# Tuning a minibinder against an archaeal PspA-associated domain

The surface covered by this binder was a patchwork of strands, loops and a stretch of helix, with greasy side chains lying among charged ones. It belonged to a PspA-associated domain-containing protein from Archaea, and the sequence used may represent just one domain. All structures and binding outcomes here are computational predictions, and none comes from an assay.

Target sequence: MVRVCMARIKGKGKGKGKSKGKRGKKRKMMKEERIVVRLMGEGQYYIDKDTLKEVNRIDNQMVKMLSDEKVDEHAVMESIAAMRILVKSKGKRVKDDIIIPSHIIIPATDMTVEEAREVFKGEGIVPEDILD

Starting sequence of the 77-residue minibinder: NDEELKELLEATLKKFGFDEDTAKKIVKFIMKKKKKGKSPSFIFFKAYEAIRDLAKGKEEDIKEAAVDQLFIVLKEQ

Structure prediction before any mutation:
């Protein structure tokens, strides 16, 4: 199932990872080792787990930055741009005629800080269940 | 104008196989946020959330593709 990944939706629950315990382990990524990322307005890309971890690091930094009352709008938009550049530079473009769900959807850089706070609230935009 | 935009967005959704009532609900959501001055990225990021509830019977990949196309249409305004 594609996850519409916004800063909070994967948590549906709140906060941290859902306590869906029966984890029979974190095997969510074992099937193909490919993550599908949509860059809003620029299509979809396949990325590997190492790139996913880099995206997640920036995502976590965004969540922390946006939890502060004093945040630089430029820094926020640069971080979003950095995630998009990382995906484009290390990912492989999915052909436009292929319709597949995305694991992650990364917004563009035209948001206000307040809008970004709502988007990157909680655990960020990277679903916890596709991380290691 | 807003009415022409509404019709274009609804037509786009109908091309993806959404029925008229569902298409109108999705577009109403989008236009409401546009009237509040929200950015295109915010509107459509929220639209990905909303479409899950508004079109529960539709495949998730189709819903995602539809919202992305609406974003493109809005930007081409």
């Amino acid at each position: 199932m594609v996850r519409v990944c916004m800063a909070r939706i994967k948590g549906k629950g709140k906060g941290k990872g859902k306590s869906k315990g029966k984890r029979g382990k974190k095997r969510k990524m074992m099937k193909e080792e490919r993550i599908v990322v949509r860059l809003m307005g620029e299509g979809q890309y396949y990325i590997d787990k190492d790139t996913l971890k880099e995206v997640n690091r920036i995502d976590n930094q965004m969540v922390k930055m946006l939890s502060d009352e004093k945040v630089d709008e430029h820094a926020v938009m640069e971080s979003i741009a950095a995630m998009r550049i990382l995906v484009k530079s290390k990912g492989k473009r999915v052909k436009d005629d292929i319709i597949i769900p995305s694991h992650i959807i990364i917004p563009a850089t035209d948001m206000t800080v307040e809008e970004a706070r709502e988007v990157f609230k909680g655990e960020g935009i990277v679903p916890e269940d596709i991380l290691d | 104008n807003d009415e022409e935009l509404k019709e274009l967005l609804e037509a786009t959704l109908k091309k993806f196989g959404f029925d008229e009532d569902t298409a109108k609900k999705i577009v109403k959501f989008i236009m409401k946020k546009k009237k509040k001055g929200k950015s295109p990225s915010f509107i459509f990021f929220k639209a990905y959330e909303a479409i899950r509830d508004l079109a529960k019977g539709k495949e998730e990949d189709i819903k995602e593709a539809a919202v992305d196309q609406l974003f493109i249409v809005l930007k081409e305004q």

The starting design reached the target mainly through its third and fourth helices. Its Ser39 and Ser41 made hydrogen bonds around the target's Asp110 and Glu115, while its Phe45 lay against a hydrophobic patch including the target's Met40, Ile105, Pro107 and Val119. On the fourth helix, Glu64 and Asp68 formed salt bridges with the target's Arg38.

Each mutant was built on the incumbent, the best design up to that point, and compared with it. Substitutions always refer to the binder.

## Threonine in place of Ser39

The mutant with threonine in place of Ser39 was predicted to be about as able to bind the target as the incumbent. Threonine kept this loop position's hydrogen bonds to the target's Glu115 and added contact with its Met111. The pose shifted, however, and the binder's Lys46 lost its salt bridge to the target's Glu118. The starting design stayed.

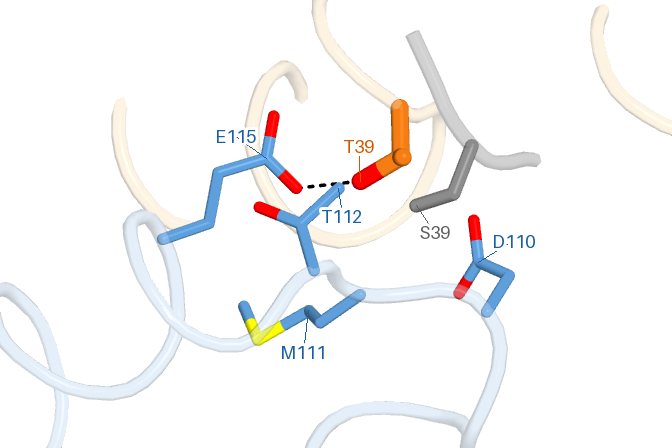
Threonine in place of Ser39 near the target's Asp110, Met111 and Glu115, with the old side chain gray, the new one orange and target residues blue. In every panel, a dashed line is a polar contact in that particular model; only those that persist from model to model count as bonds in the text.

## Leucine in place of Ser41, methionine in place of Lys46

Predicted binding with leucine in place of Ser41 and methionine in place of Lys46 was far weaker. Ser41 had hydrogen-bonded to the target's Asp110 and Ala108 backbone, and Lys46 had paired with the target's Glu118. Neither hydrophobic replacement could supply those polar side-chain interactions, but the mutant could not be placed reliably on the target, so the cause remained uncertain. Both were dropped.

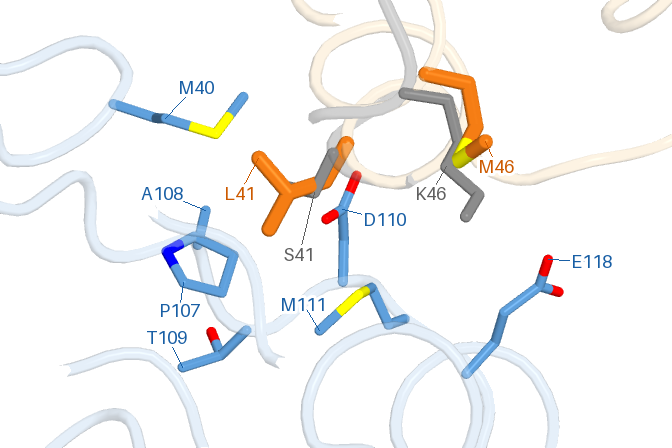
Leucine in place of Ser41 and methionine in place of Lys46, laid onto the earlier pose near the target's Ala108, Asp110 and Glu118.

## Tyrosine in place of Ser39, valine in place of Ile62

With tyrosine in place of Ser39 and valine in place of Ile62, the mutant likely ranked below the incumbent as a binder. Tyrosine reached the target's Met111 and Thr112 but gave up the side-chain hydrogen bond to its Glu115. The shorter valine lost touch with the target's Ile99, and the pose moved. Either loss could have mattered, and neither substitution was kept.

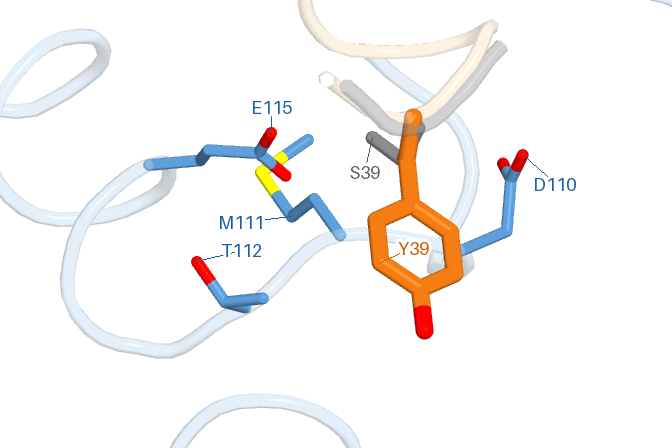
Tyrosine in place of Ser39 beside the target's Asp110, Met111, Thr112 and Glu115.

## Leucine in place of Phe45

With leucine in place of Phe45, modelled binding was essentially unaltered. In a shifted pose, leucine held on to the target's Met40 and Val119, and traded its Met6, Ile105 and Pro107 for Val4. The patch apparently could accept a smaller hydrophobic side chain, but the incumbent stood.

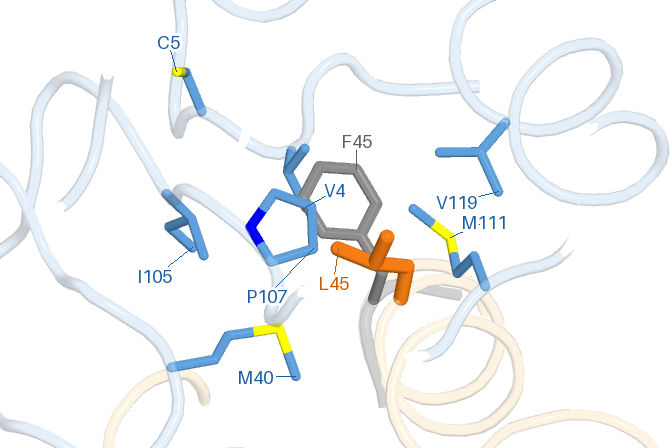
Leucine in place of Phe45 among the target's Val4, Met40, Ile105, Pro107 and Val119.

## Leucine in place of Ser41, glutamine in place of Glu64

Leucine in place of Ser41 and glutamine in place of Glu64 were predicted to leave the binder far less able to bind. Again no dependable pose emerged. The recurring leucine was a suspect, though neutral glutamine also could not reproduce the salt bridge to the target's Arg38. The pair was discarded.

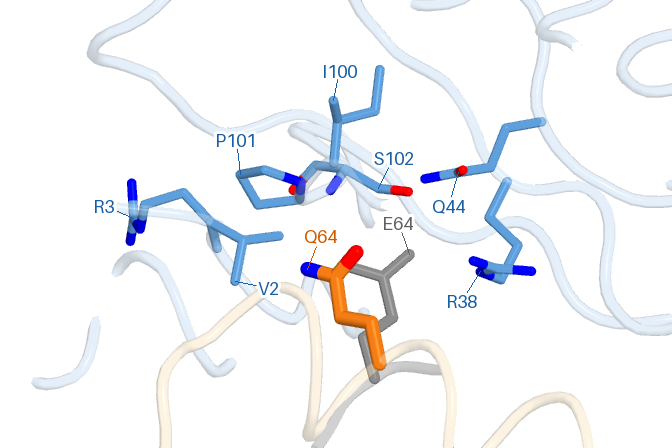
Glutamine in place of Glu64, laid onto the earlier pose near the target's Arg38 and Ser102.

## Phenylalanine in place of Tyr48, glutamine in place of Glu49

Computed binding with phenylalanine in place of Tyr48 and glutamine in place of Glu49 was stronger. The ring, on the third helix, still rested against the target's Ile105 and now also met its Val4. Glutamine touched that valine too, where glutamate had made no lasting contact. Shedding a hydroxyl and a charge may have suited these hydrophobic neighbours, although the credit could not be divided. This mutant became the incumbent.

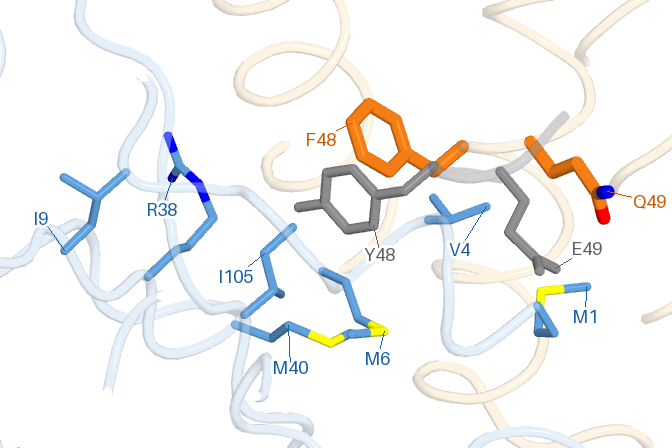
Phenylalanine in place of Tyr48 and glutamine in place of Glu49 near the target's Val4 and Ile105.

## Tyrosine in place of Phe42, phenylalanine in place of Glu64

With tyrosine in place of Phe42 and phenylalanine in place of Glu64, the design was expected to bind less well than the incumbent. Tyrosine gained a hydrogen bond to the target's Glu118 but left its Val119. Phenylalanine touched only the target's Pro101, giving up the salt bridge to Arg38 and the hydrogen bonds to Ser102. The binder's Phe45 also lost much of its hydrophobic patch. These losses probably outweighed the new bond, and both substitutions were set aside.

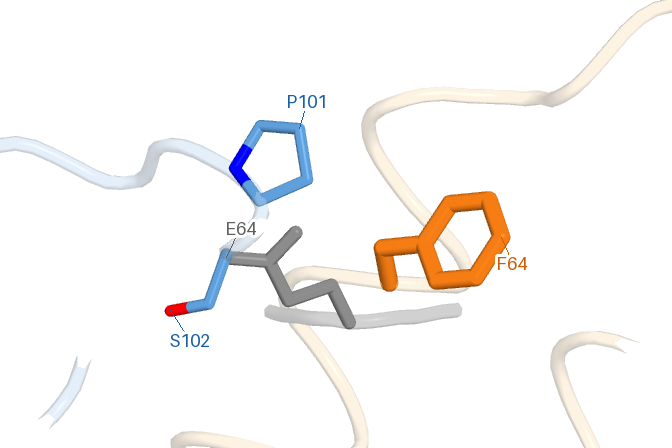
Phenylalanine in place of Glu64 near the target's Pro101 and Ser102, with the old binder laid onto the new pose.

## Tyrosine in place of Phe45, proline in place of Asp61

With tyrosine in place of Phe45 and proline in place of Asp61, predicted binding was enhanced. Tyrosine kept the ring's contacts and extended to the target's Ile125. Proline, early in the fourth helix, met the target's Ile99, Ile100 and Pro101 just as aspartate had, but without bringing a charge to that nonpolar loop. The binder's Phe48 gained the target's Arg38 and Met40, while its Phe44 lost contacts and its Lys46 lost the salt bridge. Either substitution may have helped, and both were carried forward.

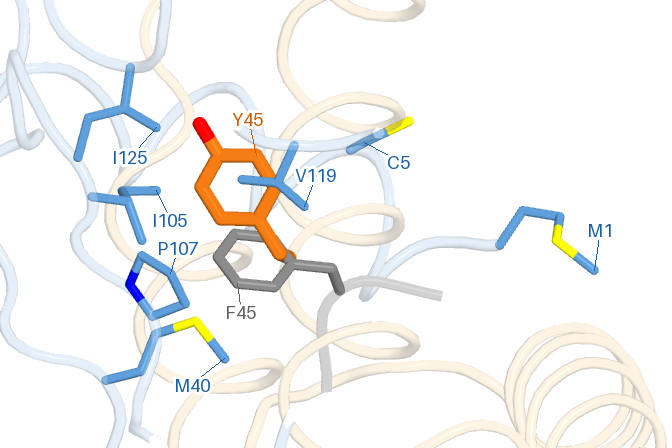
Tyrosine in place of Phe45 among the target's Met40, Ile105, Pro107, Val119 and Ile125.

## Methionine in place of Tyr45, valine in place of Glu59

The mutant with methionine in place of Tyr45 and valine in place of Glu59 was predicted to be less able to bind. Methionine missed the target's Ile105 and Ile125, and valine, in a binder loop, lost contact with the target's Pro101. Reduced coverage was a plausible cause, but leucine had earlier been tolerated at position 45, so losing the ring need not have been the whole story. The incumbent remained.

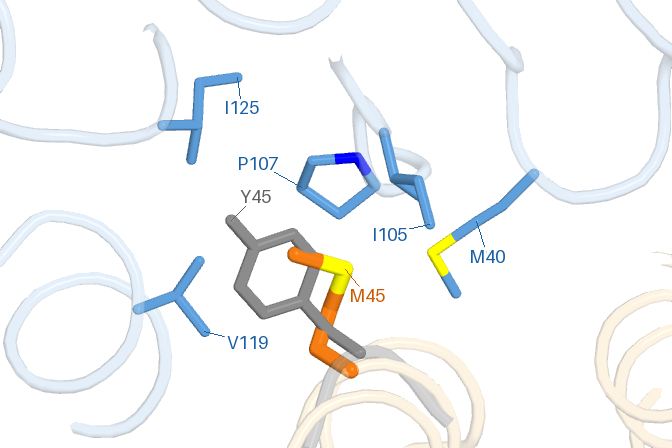
Methionine in place of Tyr45 near the target's Met40, Ile105, Pro107, Val119 and Ile125.

## Tyrosine in place of Ser41, tryptophan in place of Glu60

Modelled binding with tyrosine in place of Ser41 and tryptophan in place of Glu60 was much weaker. Position 60, in a loop, made no persistent contact either way. Tyrosine still hydrogen-bonded to the target's Asp110 but lost the bond to its Ala108 backbone. The pose shifted, and the binder's Ser39 came away from the target's Glu115. The ring was probably too bulky for the site, and neither change was retained.

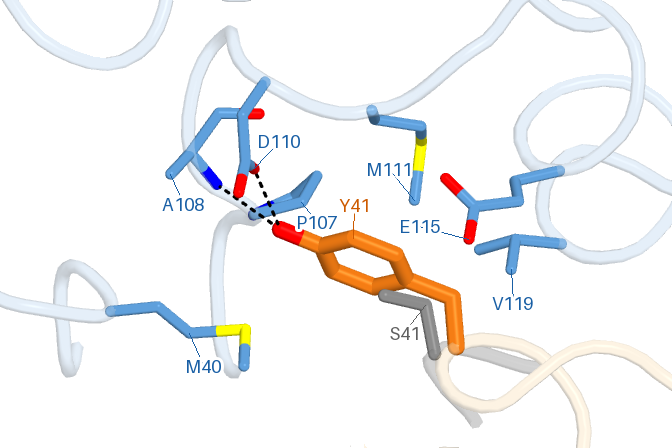
Tyrosine in place of Ser41 near the target's Ala108, Asp110 and Glu115, with the old binder laid onto the new pose.

## Aspartate in place of Ser41, leucine in place of Phe42

With aspartate in place of Ser41 and leucine in place of Phe42, the mutant likely ranked alongside the incumbent as a binder. Aspartate lost serine's hydrogen bonds and put a negative charge near the target's Asp110 and Glu115, while leucine lost the target's Met111 and Val119. The contacts did not explain this tolerance, though it hinted that size mattered more than chemistry at position 41. The incumbent was kept.

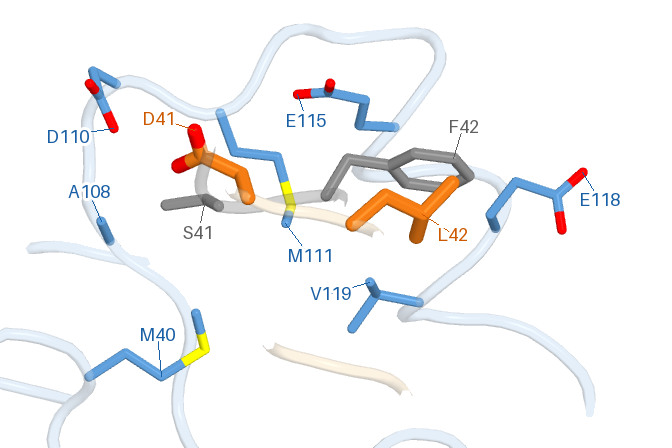
Aspartate in place of Ser41 and leucine in place of Phe42 near the target's Asp110, Met111, Glu115 and Val119.

## Threonine in place of Ser39, on the current incumbent

With threonine in place of Ser39 in this newer background, computed binding was about unchanged. As before, the hydrogen bonds to the target's Glu115 survived and contact with its Met111 appeared. Either small hydroxyl side chain seemed to serve, and serine stayed.

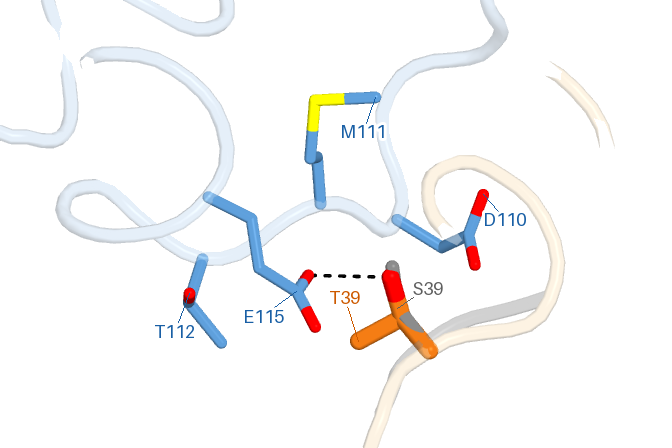
Threonine in place of Ser39 beside the target's Asp110, Met111, Thr112 and Glu115.

## Glutamate in place of Ser41, phenylalanine in place of Tyr45

Glutamate in place of Ser41 and phenylalanine in place of Tyr45 were predicted to leave the binder less able to bind. Phenylalanine touched the same target residues as tyrosine had. Glutamate lost serine's hydrogen bonds and sat near the like-charged Asp110 of the target. Since aspartate had been tolerated, glutamate's extra length was a reasonable suspect, though the missing tyrosine hydroxyl may also have counted. Both were dropped.

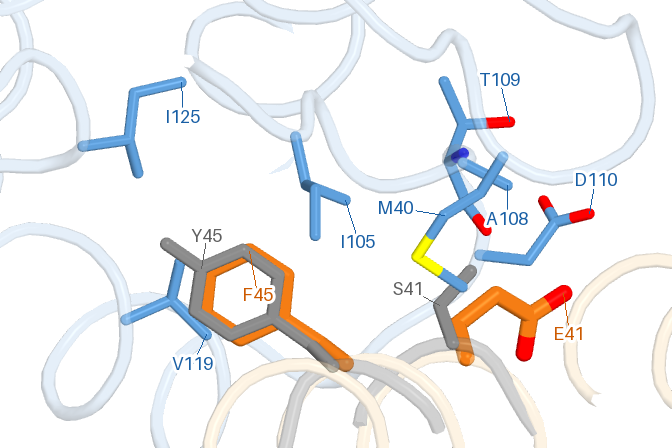
Glutamate in place of Ser41 and phenylalanine in place of Tyr45 near the target's Met40, Ala108, Asp110 and Ile125.

## Alanine in place of Glu60, isoleucine in place of Phe71

Expected binding with alanine in place of Glu60 and isoleucine in place of Phe71 was far weaker. Position 60 again had no stable contact. On the fourth helix, Phe71 had covered the target's Met40 and Gly41, whereas isoleucine reached only Met40. The pose moved, loosening the binder's Glu64 against the target's Arg38 and Ser102. A flat ring may fit better over glycine than a branched chain does, though an indirect effect of alanine was possible. The incumbent stood.

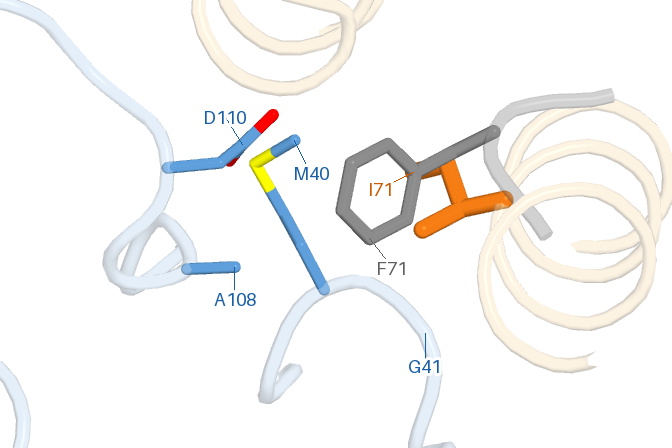
Isoleucine in place of Phe71 near the target's Met40 and Gly41.

## Glutamine in place of Glu64, glycine in place of Asp68

With glutamine in place of Glu64 and glycine in place of Asp68, the mutant likely ranked far below the incumbent as a binder. Both positions disengaged, losing their salt bridges to the target's Arg38 and their hydrogen bonds to its Ser102 and Gly41, and the pose shifted. Removing the arginine's acidic partners probably did the damage, and glycine may also have destabilized the helix. Neither was kept.

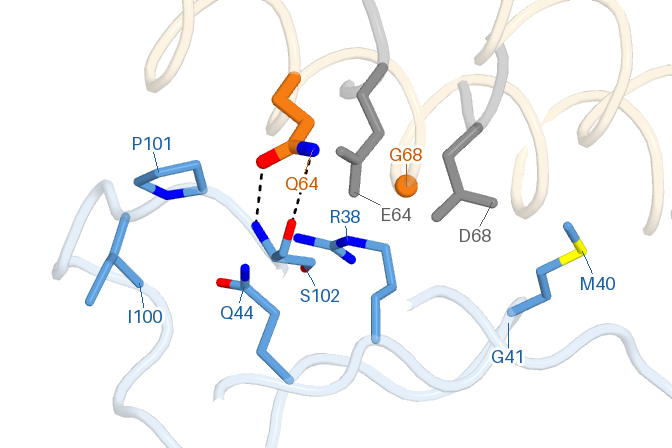
Glutamine in place of Glu64 and glycine in place of Asp68 near the target's Arg38, Gly41 and Ser102.

## Tyrosine in place of Phe71

With tyrosine in place of Phe71, predicted binding was enhanced. The ring stayed over the target's Met40 and Gly41, reached its Ala108 and Asp110, and gained a hydrogen bond to that aspartate. The binder's Ser41 gave up its own side-chain bond to the same residue. As the only substitution, the tyrosine earned the credit, probably by adding a polar link while preserving the ring's fit. This mutant became the incumbent.

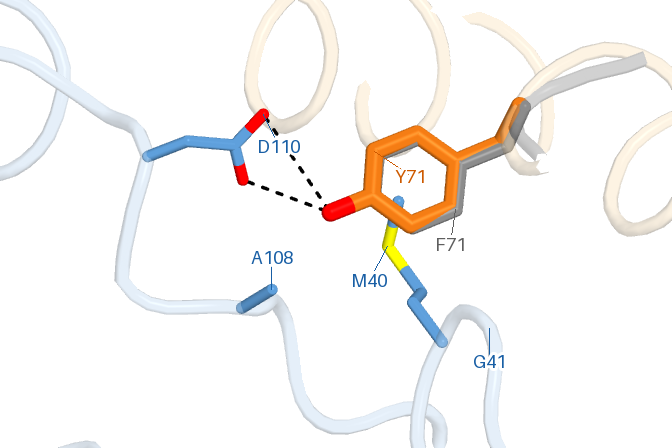
Tyrosine in place of Phe71 near the target's Met40, Gly41, Ala108 and Asp110.

## What this target wants from a binder

The best design carried Tyr45, Phe48, Gln49, Pro61 and Tyr71. It was predicted to bind far better than the starting design, with a confidently modelled interface.

Final sequence: NDEELKELLEATLKKFGFDEDTAKKIVKFIMKKKKKGKSPSFIFYKAFQAIRDLAKGKEEPIKEAAVDQLYIVLKEQ

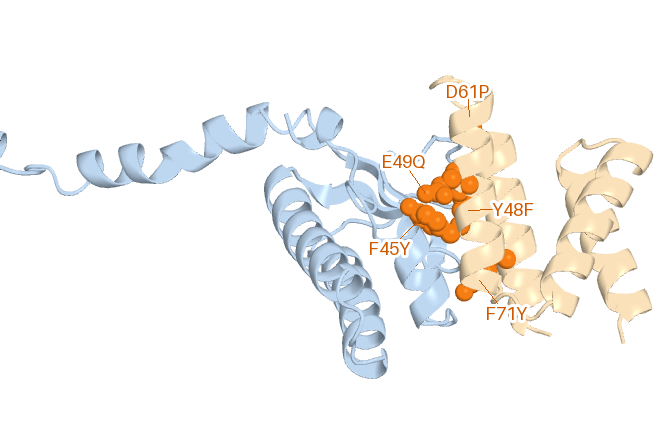
The final complex, with the target pale blue, the binder pale orange and side chains that differ from the start shown as orange spheres.

The predictions favored broad hydrophobic coverage of the target's Met40, Ile105, Pro107 and Val119, supplied by the binder's Tyr45 and Phe48, with its Phe42 alongside. They also favored proline at binder position 61 against the target's Ile99 to Pro101 loop. The gains at positions 45, 48, 49 and 61 all came in pairs, so their individual worth remained uncertain. The clearest single preference was tyrosine at position 71, with its ring over the target's Gly41 and a hydrogen bond to its Asp110.

Around that core, the predictions favored acidic side chains at binder positions 64 and 68 facing the target's Arg38, serine or threonine at 39 facing its Glu115, and a small residue such as serine at 41. The changes to avoid, each seen only alongside another substitution, were larger side chains at 39 or 41, loss of the acids facing the arginine, and loss of the ring at 71.